# Designing an antibody Fv against a DUF1330 protein

An exposed glutamate stands out from a helix of the target, a DUF1330 domain-containing protein from Alphaproteobacteria. A loop of the starting antibody gathers around it. All structures and outcomes here are computed, reflecting the predicted quality of the interface, and none has been checked by experiment.

Target sequence: MPKGYIIGHLNIQNMEAFRVGYASKVGDLVSEVGGKFLVRGGNVAYREGDKADLDVVAEFPDIGTAEAFLASDSYKAIEPARKENTTGLFKLVEGV

Starting Fv: VH: EVQLVESGGGLIQPGGSLRLSCVVSGFTISSSIMSWIRQAPGKGLEWVSVIYPSGNTNYADSVKGRFTISRDSSQNTLYLQMNSLRAEDTAVYYCARRLDGTVAWGQGTLVTVSS VL: DIQMTQSPSPLSASVGDRVTITCQASQDIFILLNWYQQKPGKAPKLLIHDATTLQAGVPSRFSGSGSGTDFTFTISSLQPEDIATYYCQQRFSNPKTFGGGTKVEIK

A model of the two together, with the target as the first chain:
Amino acid sequence: MPKGYIIGHLNIQNMEAFRVGYASKVGDLVSEVGGKFLVRGGNVAYREGDKADLDVVAEFPDIGTAEAFLASDSYKAIEPARKENTTGLFKLVEGV
Amino acid sequence: EVQLVESGGGLIQPGGSLRLSCVVSGFTISSSIMSWIRQAPGKGLEWVSVIYPSGNTNYADSVKGRFTISRDSSQNTLYLQMNSLRAEDTAVYYCARRLDGTVAWGQGTLVTVSS
Amino acid sequence: DIQMTQSPSPLSASVGDRVTITCQASQDIFILLNWYQQKPGKAPKLLIHDATTLQAGVPSRFSGSGSGTDFTFTISSLQPEDIATYYCQQRFSNPKTFGGGTKVEIK
């Protein structure tokens, strides 16, 4: 089964609000559905293009699991803290 | 108020089995992330296992295949079934509740694996 | 598995001293690091979660900082009741590994 990936390149406008409302909570929600973070604020060793404050890659068992996660009540409860306090790219991508 | 109370520890021979219990109050166990953590005498803390609200579980490699975490929502109780016990499993076993970034601990129950 | 390296261990200091404990992760764990205090014969107590957030009821002399791989826990003015072993724990990925602990003693 191809994996599902949430890929984010975020600039953080309000670190405390993002941190308390989203970043501290999302990891457990991802783990609960069998996902894991492969990248979560890692050191950038090489960059072309615009800088981001936070880079994330979360891997899920398949894209359907990732879609259900993003639509879940649990995720929807924390989603505003991400949307309201960050800008940048956030997408769900199917792997090979 | 959140309370976690472990029980079921004791002295057991290598190869034996024990089931630990953790009775919780002040929250619904099925809505919480529940963990077992252990500490060998005079040593540091070691993460053992977790059960998520969904029922999904995960284990440290040192116990995988031998230990099983479970819960009974009707009794608000977390369990750890420990099989094929070894001397290195000797420890105080704590249950813990995780909510967001915070953690609440029980007082622990001692398991001693010795001839 | 993510290894957590804690230093120093042990640590002796005088009452009133500033105490600093560091924790280094073998990979980037963002801010997902907790600090616990454990007194002899007692269960660990959460002091700081997510690197910097002080648990309710914890004295303000305790603080944490860091992100990525390097984290610092500070007691600004050591008190006699702060004699304990302090542990860091990453909660980035399973298994949620702990540092080896830092025993703080009054000299």

Numbering is sequential along each chain. The heavy chain meets that glutamate, target Glu32, and nearby Asp28. The light chain spans target residues from helical Arg19 to Phe37 and Arg40 on a strand.

## The heavy-chain loops

What do heavy-chain Asn56→Val in CDR-H2 and Gly101→Phe in CDR-H3 do? The variant ranks lower than the starting design, which remains the reference, meaning the best design so far. Asn56 hydrogen-bonds to the backbone of target Glu32, which a valine side chain cannot do, while Gly101 has no stable contact. The variant has no reliable pose, so the cause is uncertain.

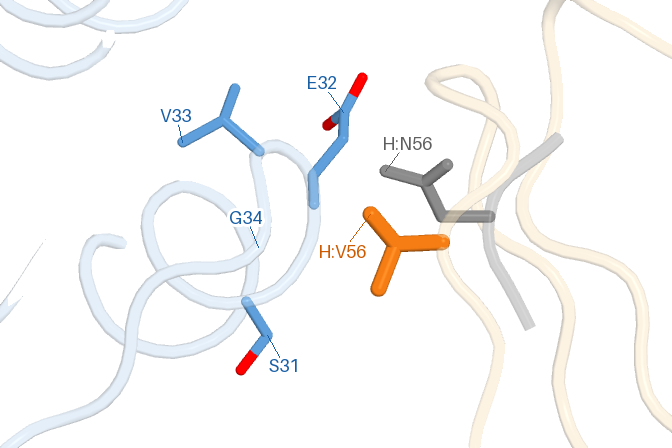
Heavy-chain Asn56→Val near target Ser31 and Glu32, with the old side chain gray, the new one orange and target residues blue. Throughout, dashed lines are the polar contacts of just the one model drawn; a bond that most other predictions lack is treated as absent in the text.

How do heavy-chain Ile33→His in CDR-H1 and Asp100→Asn in CDR-H3 fare? The predicted loss is large. In the reference, Ile33 rests against target Asp28 and Asp100 against target Lys25. Removing a negative charge beside lysine may hurt, but the variant cannot be placed with confidence.

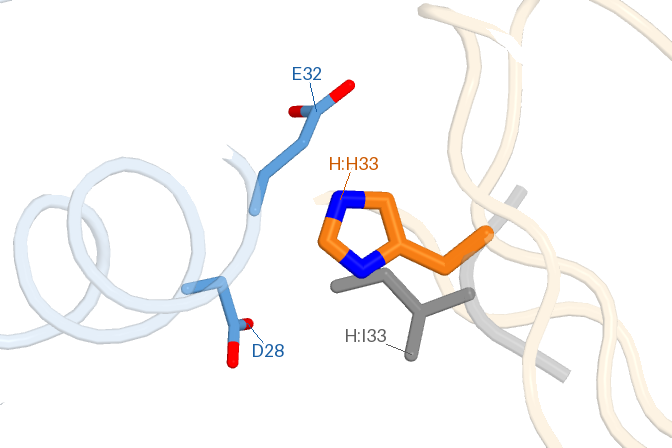
Heavy-chain Ile33→His beside target Asp28 and Glu32.

What about heavy-chain Tyr52→Leu with Asp100→Gln? This pair is predicted to bind far worse, and its pose is uncertain. It removes both the CDR-H2 ring lying on target Ser31 and Glu32 and the charge near target Lys25. Either could matter.

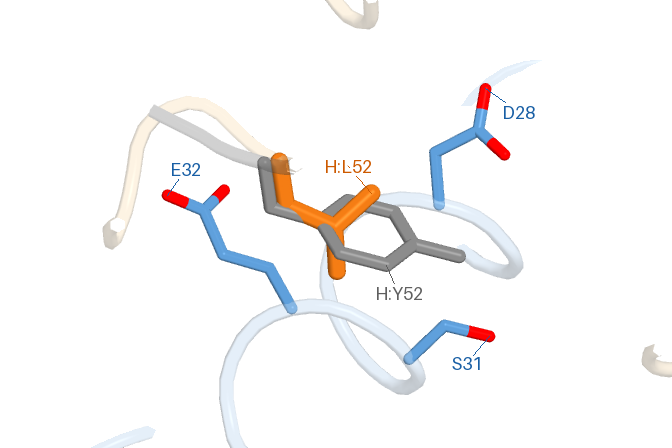
Heavy-chain Tyr52→Leu, laid onto the earlier design's pose, near target Asp28, Ser31 and Glu32.

## Around the light-chain contact surface

What follows from light-chain Phe30→Leu in CDR-L1 and Phe92→Tyr in CDR-L3? The ranking is about unchanged, and the reference stays. Leu30 still touches target Ala23. Tyr92 keeps the packing against target Arg40 and hydrogen-bonds to its backbone, but leaves target Phe37. The pose shifts, gaining contact with target Ser24 and shedding contacts with Arg19 and Gly42, so the effects may cancel.

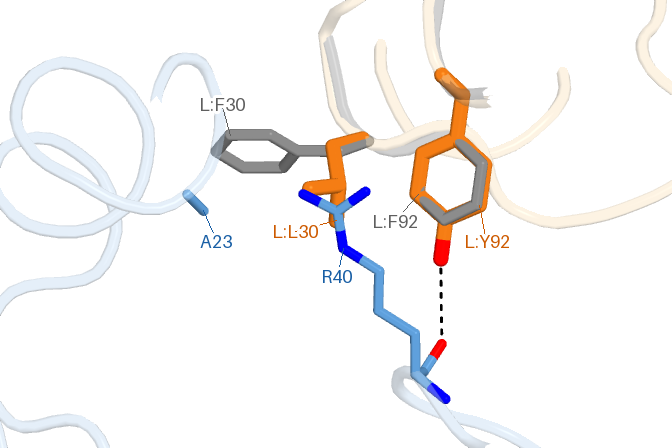
Light-chain Phe30→Leu and Phe92→Tyr near target Ala23 and Arg40, with the old binder laid onto the new pose.

How does heavy-chain Asp100→Asn combine with light-chain Thr53→Leu? The combination is computed to be very unfavorable, with no dependable pose. Thr53, in CDR-L2, only grazes target Arg19. Every variant lacking Asp100 ranks far lower, suggesting that an acid suits target Lys25, though none isolates that change.

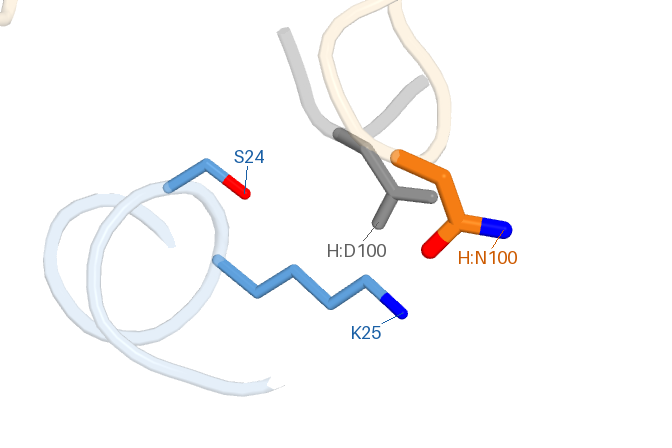
Heavy-chain Asp100→Asn beside target Ser24 and Lys25.

What does light-chain Leu32→Phe do alone? Its predicted effect is strongly negative. This CDR-L1 leucine lies against target Arg40. A larger, rigid ring may not fit there, although no trustworthy pose is available to show a clash.

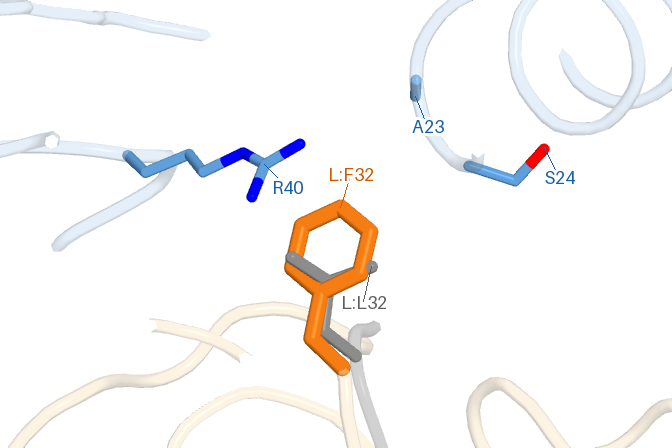
Light-chain Leu32→Phe among target Ala23, Ser24 and Arg40.

## The acidic helix and its surroundings

What happens with heavy-chain Ile33→Tyr and Pro53→Arg? The variant ranks higher and becomes the reference. Tyr33 preserves the contact with target Asp28 and adds a hydrogen bond to target Glu32. Arg53 lies against that glutamate as proline did, and also forms a salt bridge. A donor and a positive charge both suit a carboxylate, and together may outweigh the lost light-chain hydrogen bonds to target Arg19.

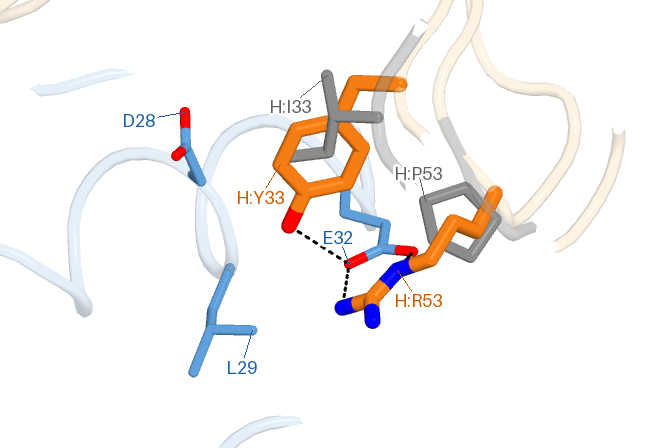
Heavy-chain Ile33→Tyr and Pro53→Arg beside target Asp28, Leu29 and Glu32.

Where do heavy-chain Tyr52→Phe and light-chain Phe30→Tyr lead? They bring a large predicted loss. One ring loses a hydroxyl near target Ser31 and Glu32, and the other gains one near target Ala23. With the pose unresolved, their new contacts are unknown.

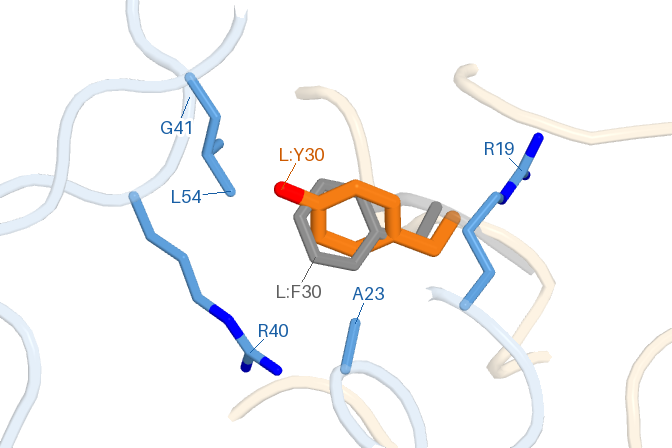
Light-chain Phe30→Tyr near target Arg19, Ala23 and Arg40.

And heavy-chain Tyr52→Phe with light-chain Asn94→His? This variant ranks far lower. Phe52 still covers target Ser31 and Glu32, and His94 brushes Ser31 where asparagine had no lasting contact. Light-chain Lys96 gains a salt bridge to target Asp28, but heavy-chain Arg53 and Ser54 lose some contact with target Glu32, suggesting a less well seated CDR-H2.

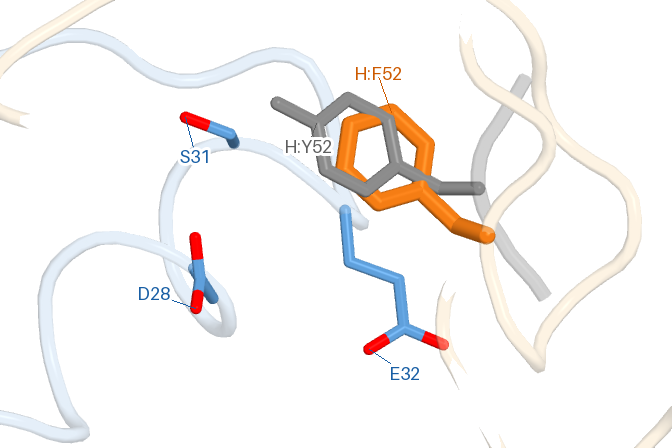
Heavy-chain Tyr52→Phe against target Asp28, Ser31 and Glu32.

What comes of heavy-chain Tyr52→Leu and Arg53→Lys? The predicted effect is negative. Leu52 retains the packing on target Ser31 and Glu32. Lys53 makes a backbone hydrogen bond to that glutamate but lacks arginine's packing and salt bridge, so positive charge alone may not suffice.

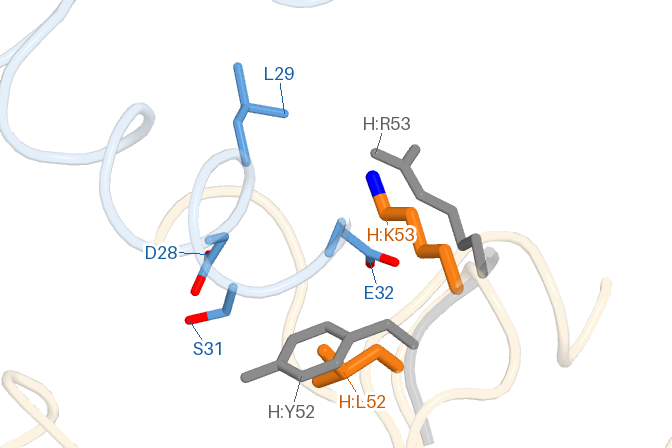
Heavy-chain Tyr52→Leu and Arg53→Lys near target Asp28, Ser31 and Glu32.

How does heavy-chain Tyr52→Phe fare by itself? It is predicted to bind far worse, and no convincing pose emerges. Only the hydroxyl is removed from the ring on target Ser31 and Glu32. That group apparently matters, perhaps as a polar partner for the acidic helix, though the packing contacts do not explain the size of the loss.

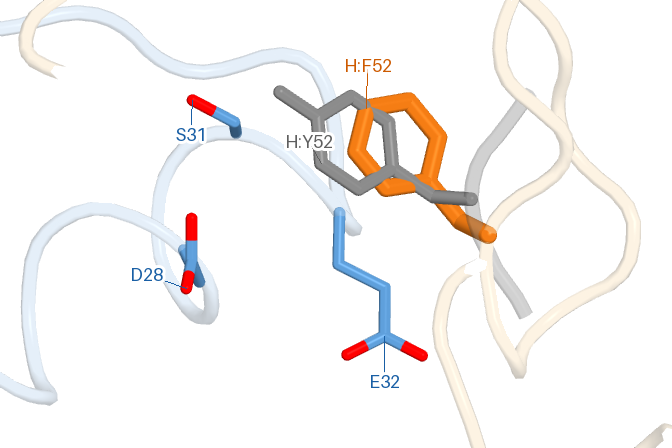
Heavy-chain Tyr52→Phe beside target Asp28, Ser31 and Glu32.

What do heavy-chain Arg53→His and light-chain Phe92→Leu produce? The result is a large predicted loss, with an uncertain pose. Histidine, shorter and mostly neutral, is unlikely to preserve the salt bridge to target Glu32, and leucine offers target Arg40 no aromatic face. Either edit could be responsible.

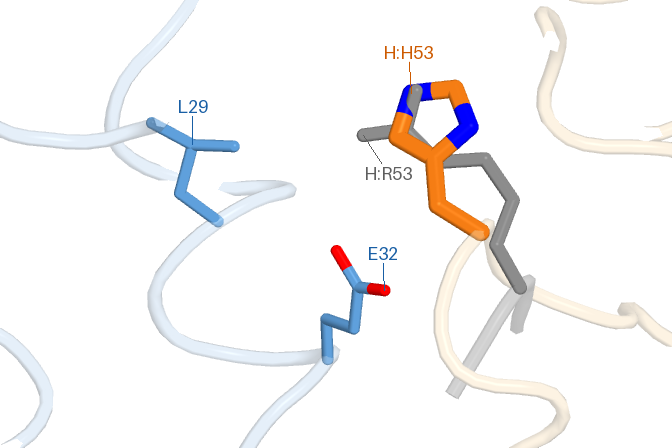
Heavy-chain Arg53→His near target Leu29 and Glu32.

## Around CDR-L1 and CDR-L3

What does light-chain Leu32→Val do alone? It is computed to be favorable and is carried forward. Valine touches target Ser24, as leucine does in this reference. Elsewhere, heavy-chain Tyr33 settles against target Glu32, light-chain Ile31 reaches target Val20, and light-chain Lys96 forms a salt bridge with target Asp28. A smaller side chain may let the Fv sit closer, which also fits the loss with phenylalanine.

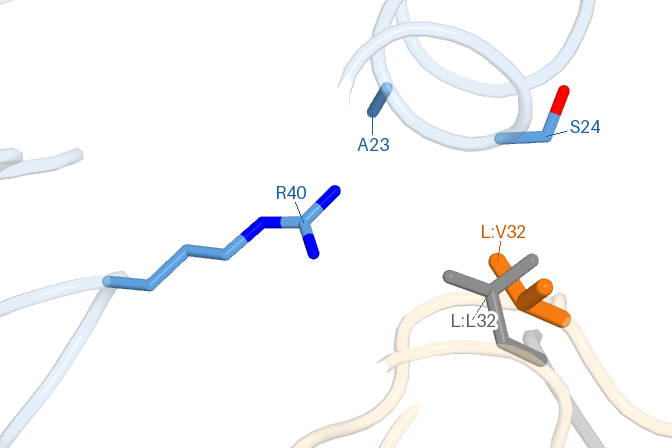
Light-chain Leu32→Val among target Ala23, Ser24 and Arg40.

What about light-chain Ile31→Gly with Arg91→Tyr? The predicted gain is large, and both edits enter the reference. Gly31 gives up packing on target Arg19 and Val20, while Tyr91 rests on target Ser24, which arginine only skimmed. Light-chain Phe30 moves from target Arg19 and Ala23 to Ile12, and light-chain Gln27 hydrogen-bonds to the backbone of target Arg40 and Gly41. Glycine may free CDR-L1 to rearrange, but neither edit is tested alone.

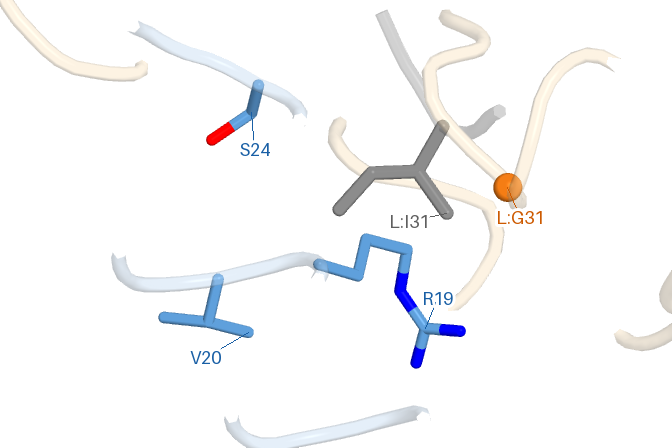
Light-chain Ile31→Gly near target Arg19, Val20 and Ser24.

How do heavy-chain Ser32→Asn and light-chain Ser93→Leu fare? The variant is predicted to bind better and becomes the reference. Neither serine has a consistent target contact, nor does Asn32, but Leu93 lies against target Phe37 and Arg40. This added nonpolar packing is a plausible explanation, although the edits' effects cannot be separated.

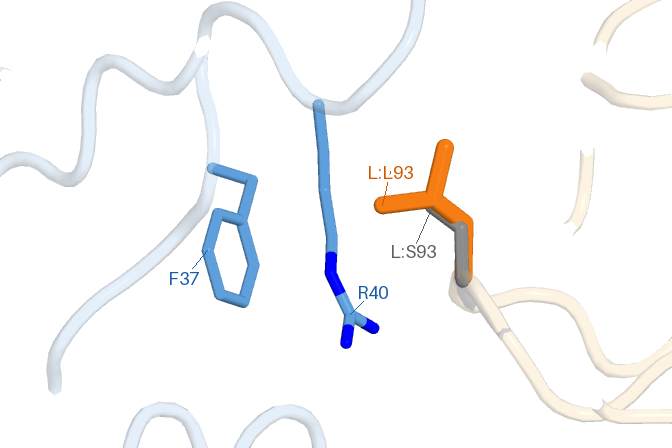
Light-chain Ser93→Leu beside target Phe37 and Arg40.

## The CDR-H2 and light-chain flanks

What follows from heavy-chain Tyr52→Ile and Ser54→Asp? The pair ranks far lower. In the current reference Tyr52 touches and hydrogen-bonds to target Asp28, and isoleucine does neither. Asp54 loses serine's hydrogen bonds to target Glu32 and puts a negative charge beside it, which probably causes repulsion.

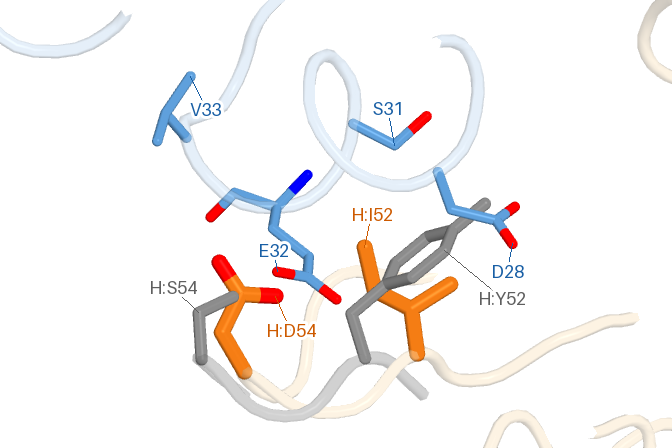
Heavy-chain Tyr52→Ile and Ser54→Asp near target Asp28, Ser31 and Glu32.

What is the effect of light-chain Phe30→Ile? It is computed to be about neutral, and the reference keeps phenylalanine. The ring contacts target Ile12, Met15, Asp53 and Leu54, whereas isoleucine contacts target Phe18 and Leu54. This largely hydrophobic patch seems to accept different nonpolar shapes.

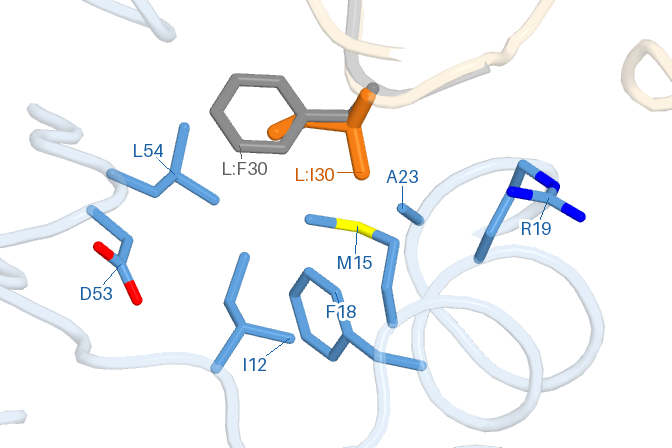
Light-chain Phe30→Ile among target Ile12, Met15, Phe18 and Leu54.

What happens with heavy-chain Tyr52→Asp and light-chain Asn94→Asp? The predicted effect is negative, so neither is kept. Asp52 hydrogen-bonds to target Ser31 and still touches Glu32, but loses target Asp28. Asp94 gives up faint contacts with target Asp28 and Ser31. Extra negative charge probably suits this acidic helix poorly.

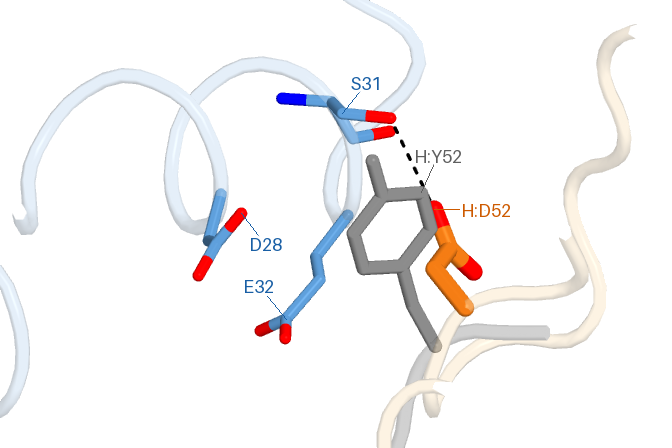
Heavy-chain Tyr52→Asp beside target Asp28, Ser31 and Glu32.

## The whole interface

The best design carries heavy-chain Ser32→Asn, Ile33→Tyr and Pro53→Arg, with light-chain Ile31→Gly, Leu32→Val, Arg91→Tyr and Ser93→Leu. It ranks far higher than the start, and its interface is predicted with confidence.

Final Fv: VH: EVQLVESGGGLIQPGGSLRLSCVVSGFTISSNYMSWIRQAPGKGLEWVSVIYRSGNTNYADSVKGRFTISRDSSQNTLYLQMNSLRAEDTAVYYCARRLDGTVAWGQGTLVTVSS VL: DIQMTQSPSPLSASVGDRVTITCQASQDIFGVLNWYQQKPGKAPKLLIHDATTLQAGVPSRFSGSGSGTDFTFTISSLQPEDIATYYCQQYFLNPKTFGGGTKVEIK

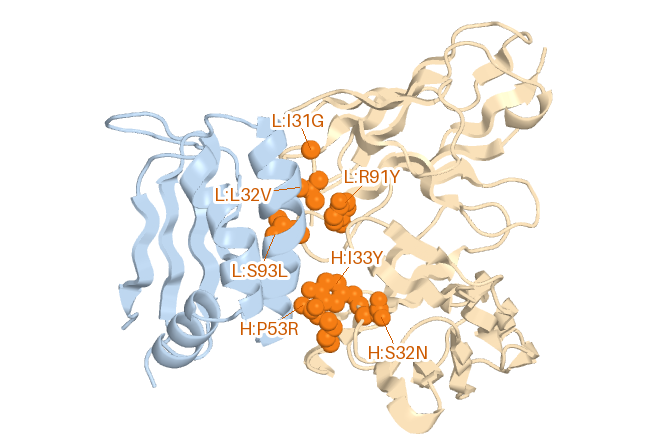
The final complex, with the target pale blue, the binder pale orange and side chains that differ from the start as orange spheres.

The predictions favor hydrogen-bond donors and positive charges around the target's acidic helix. Heavy-chain Tyr33, Arg53, Ser54 and Asn56 surround target Glu32, while heavy-chain Tyr52 and Arg98 and light-chain Lys96 engage target Asp28.

On the light chain, they favor a small Val32 and the pairing of Gly31 with Tyr91 near target Ser24. Light-chain position 30 accepts phenylalanine or isoleucine by target Leu54, and light-chain Phe92 and Leu93 supply nonpolar cover for the target strand bearing Phe37 and Arg40.

The clearest things to avoid are removing the hydroxyl of heavy-chain Tyr52 and putting a bulky ring at light-chain position 32. Paired edits also argue, less directly, against replacing heavy-chain Arg53 or Asp100, and against adding acids opposite target Asp28 and Glu32.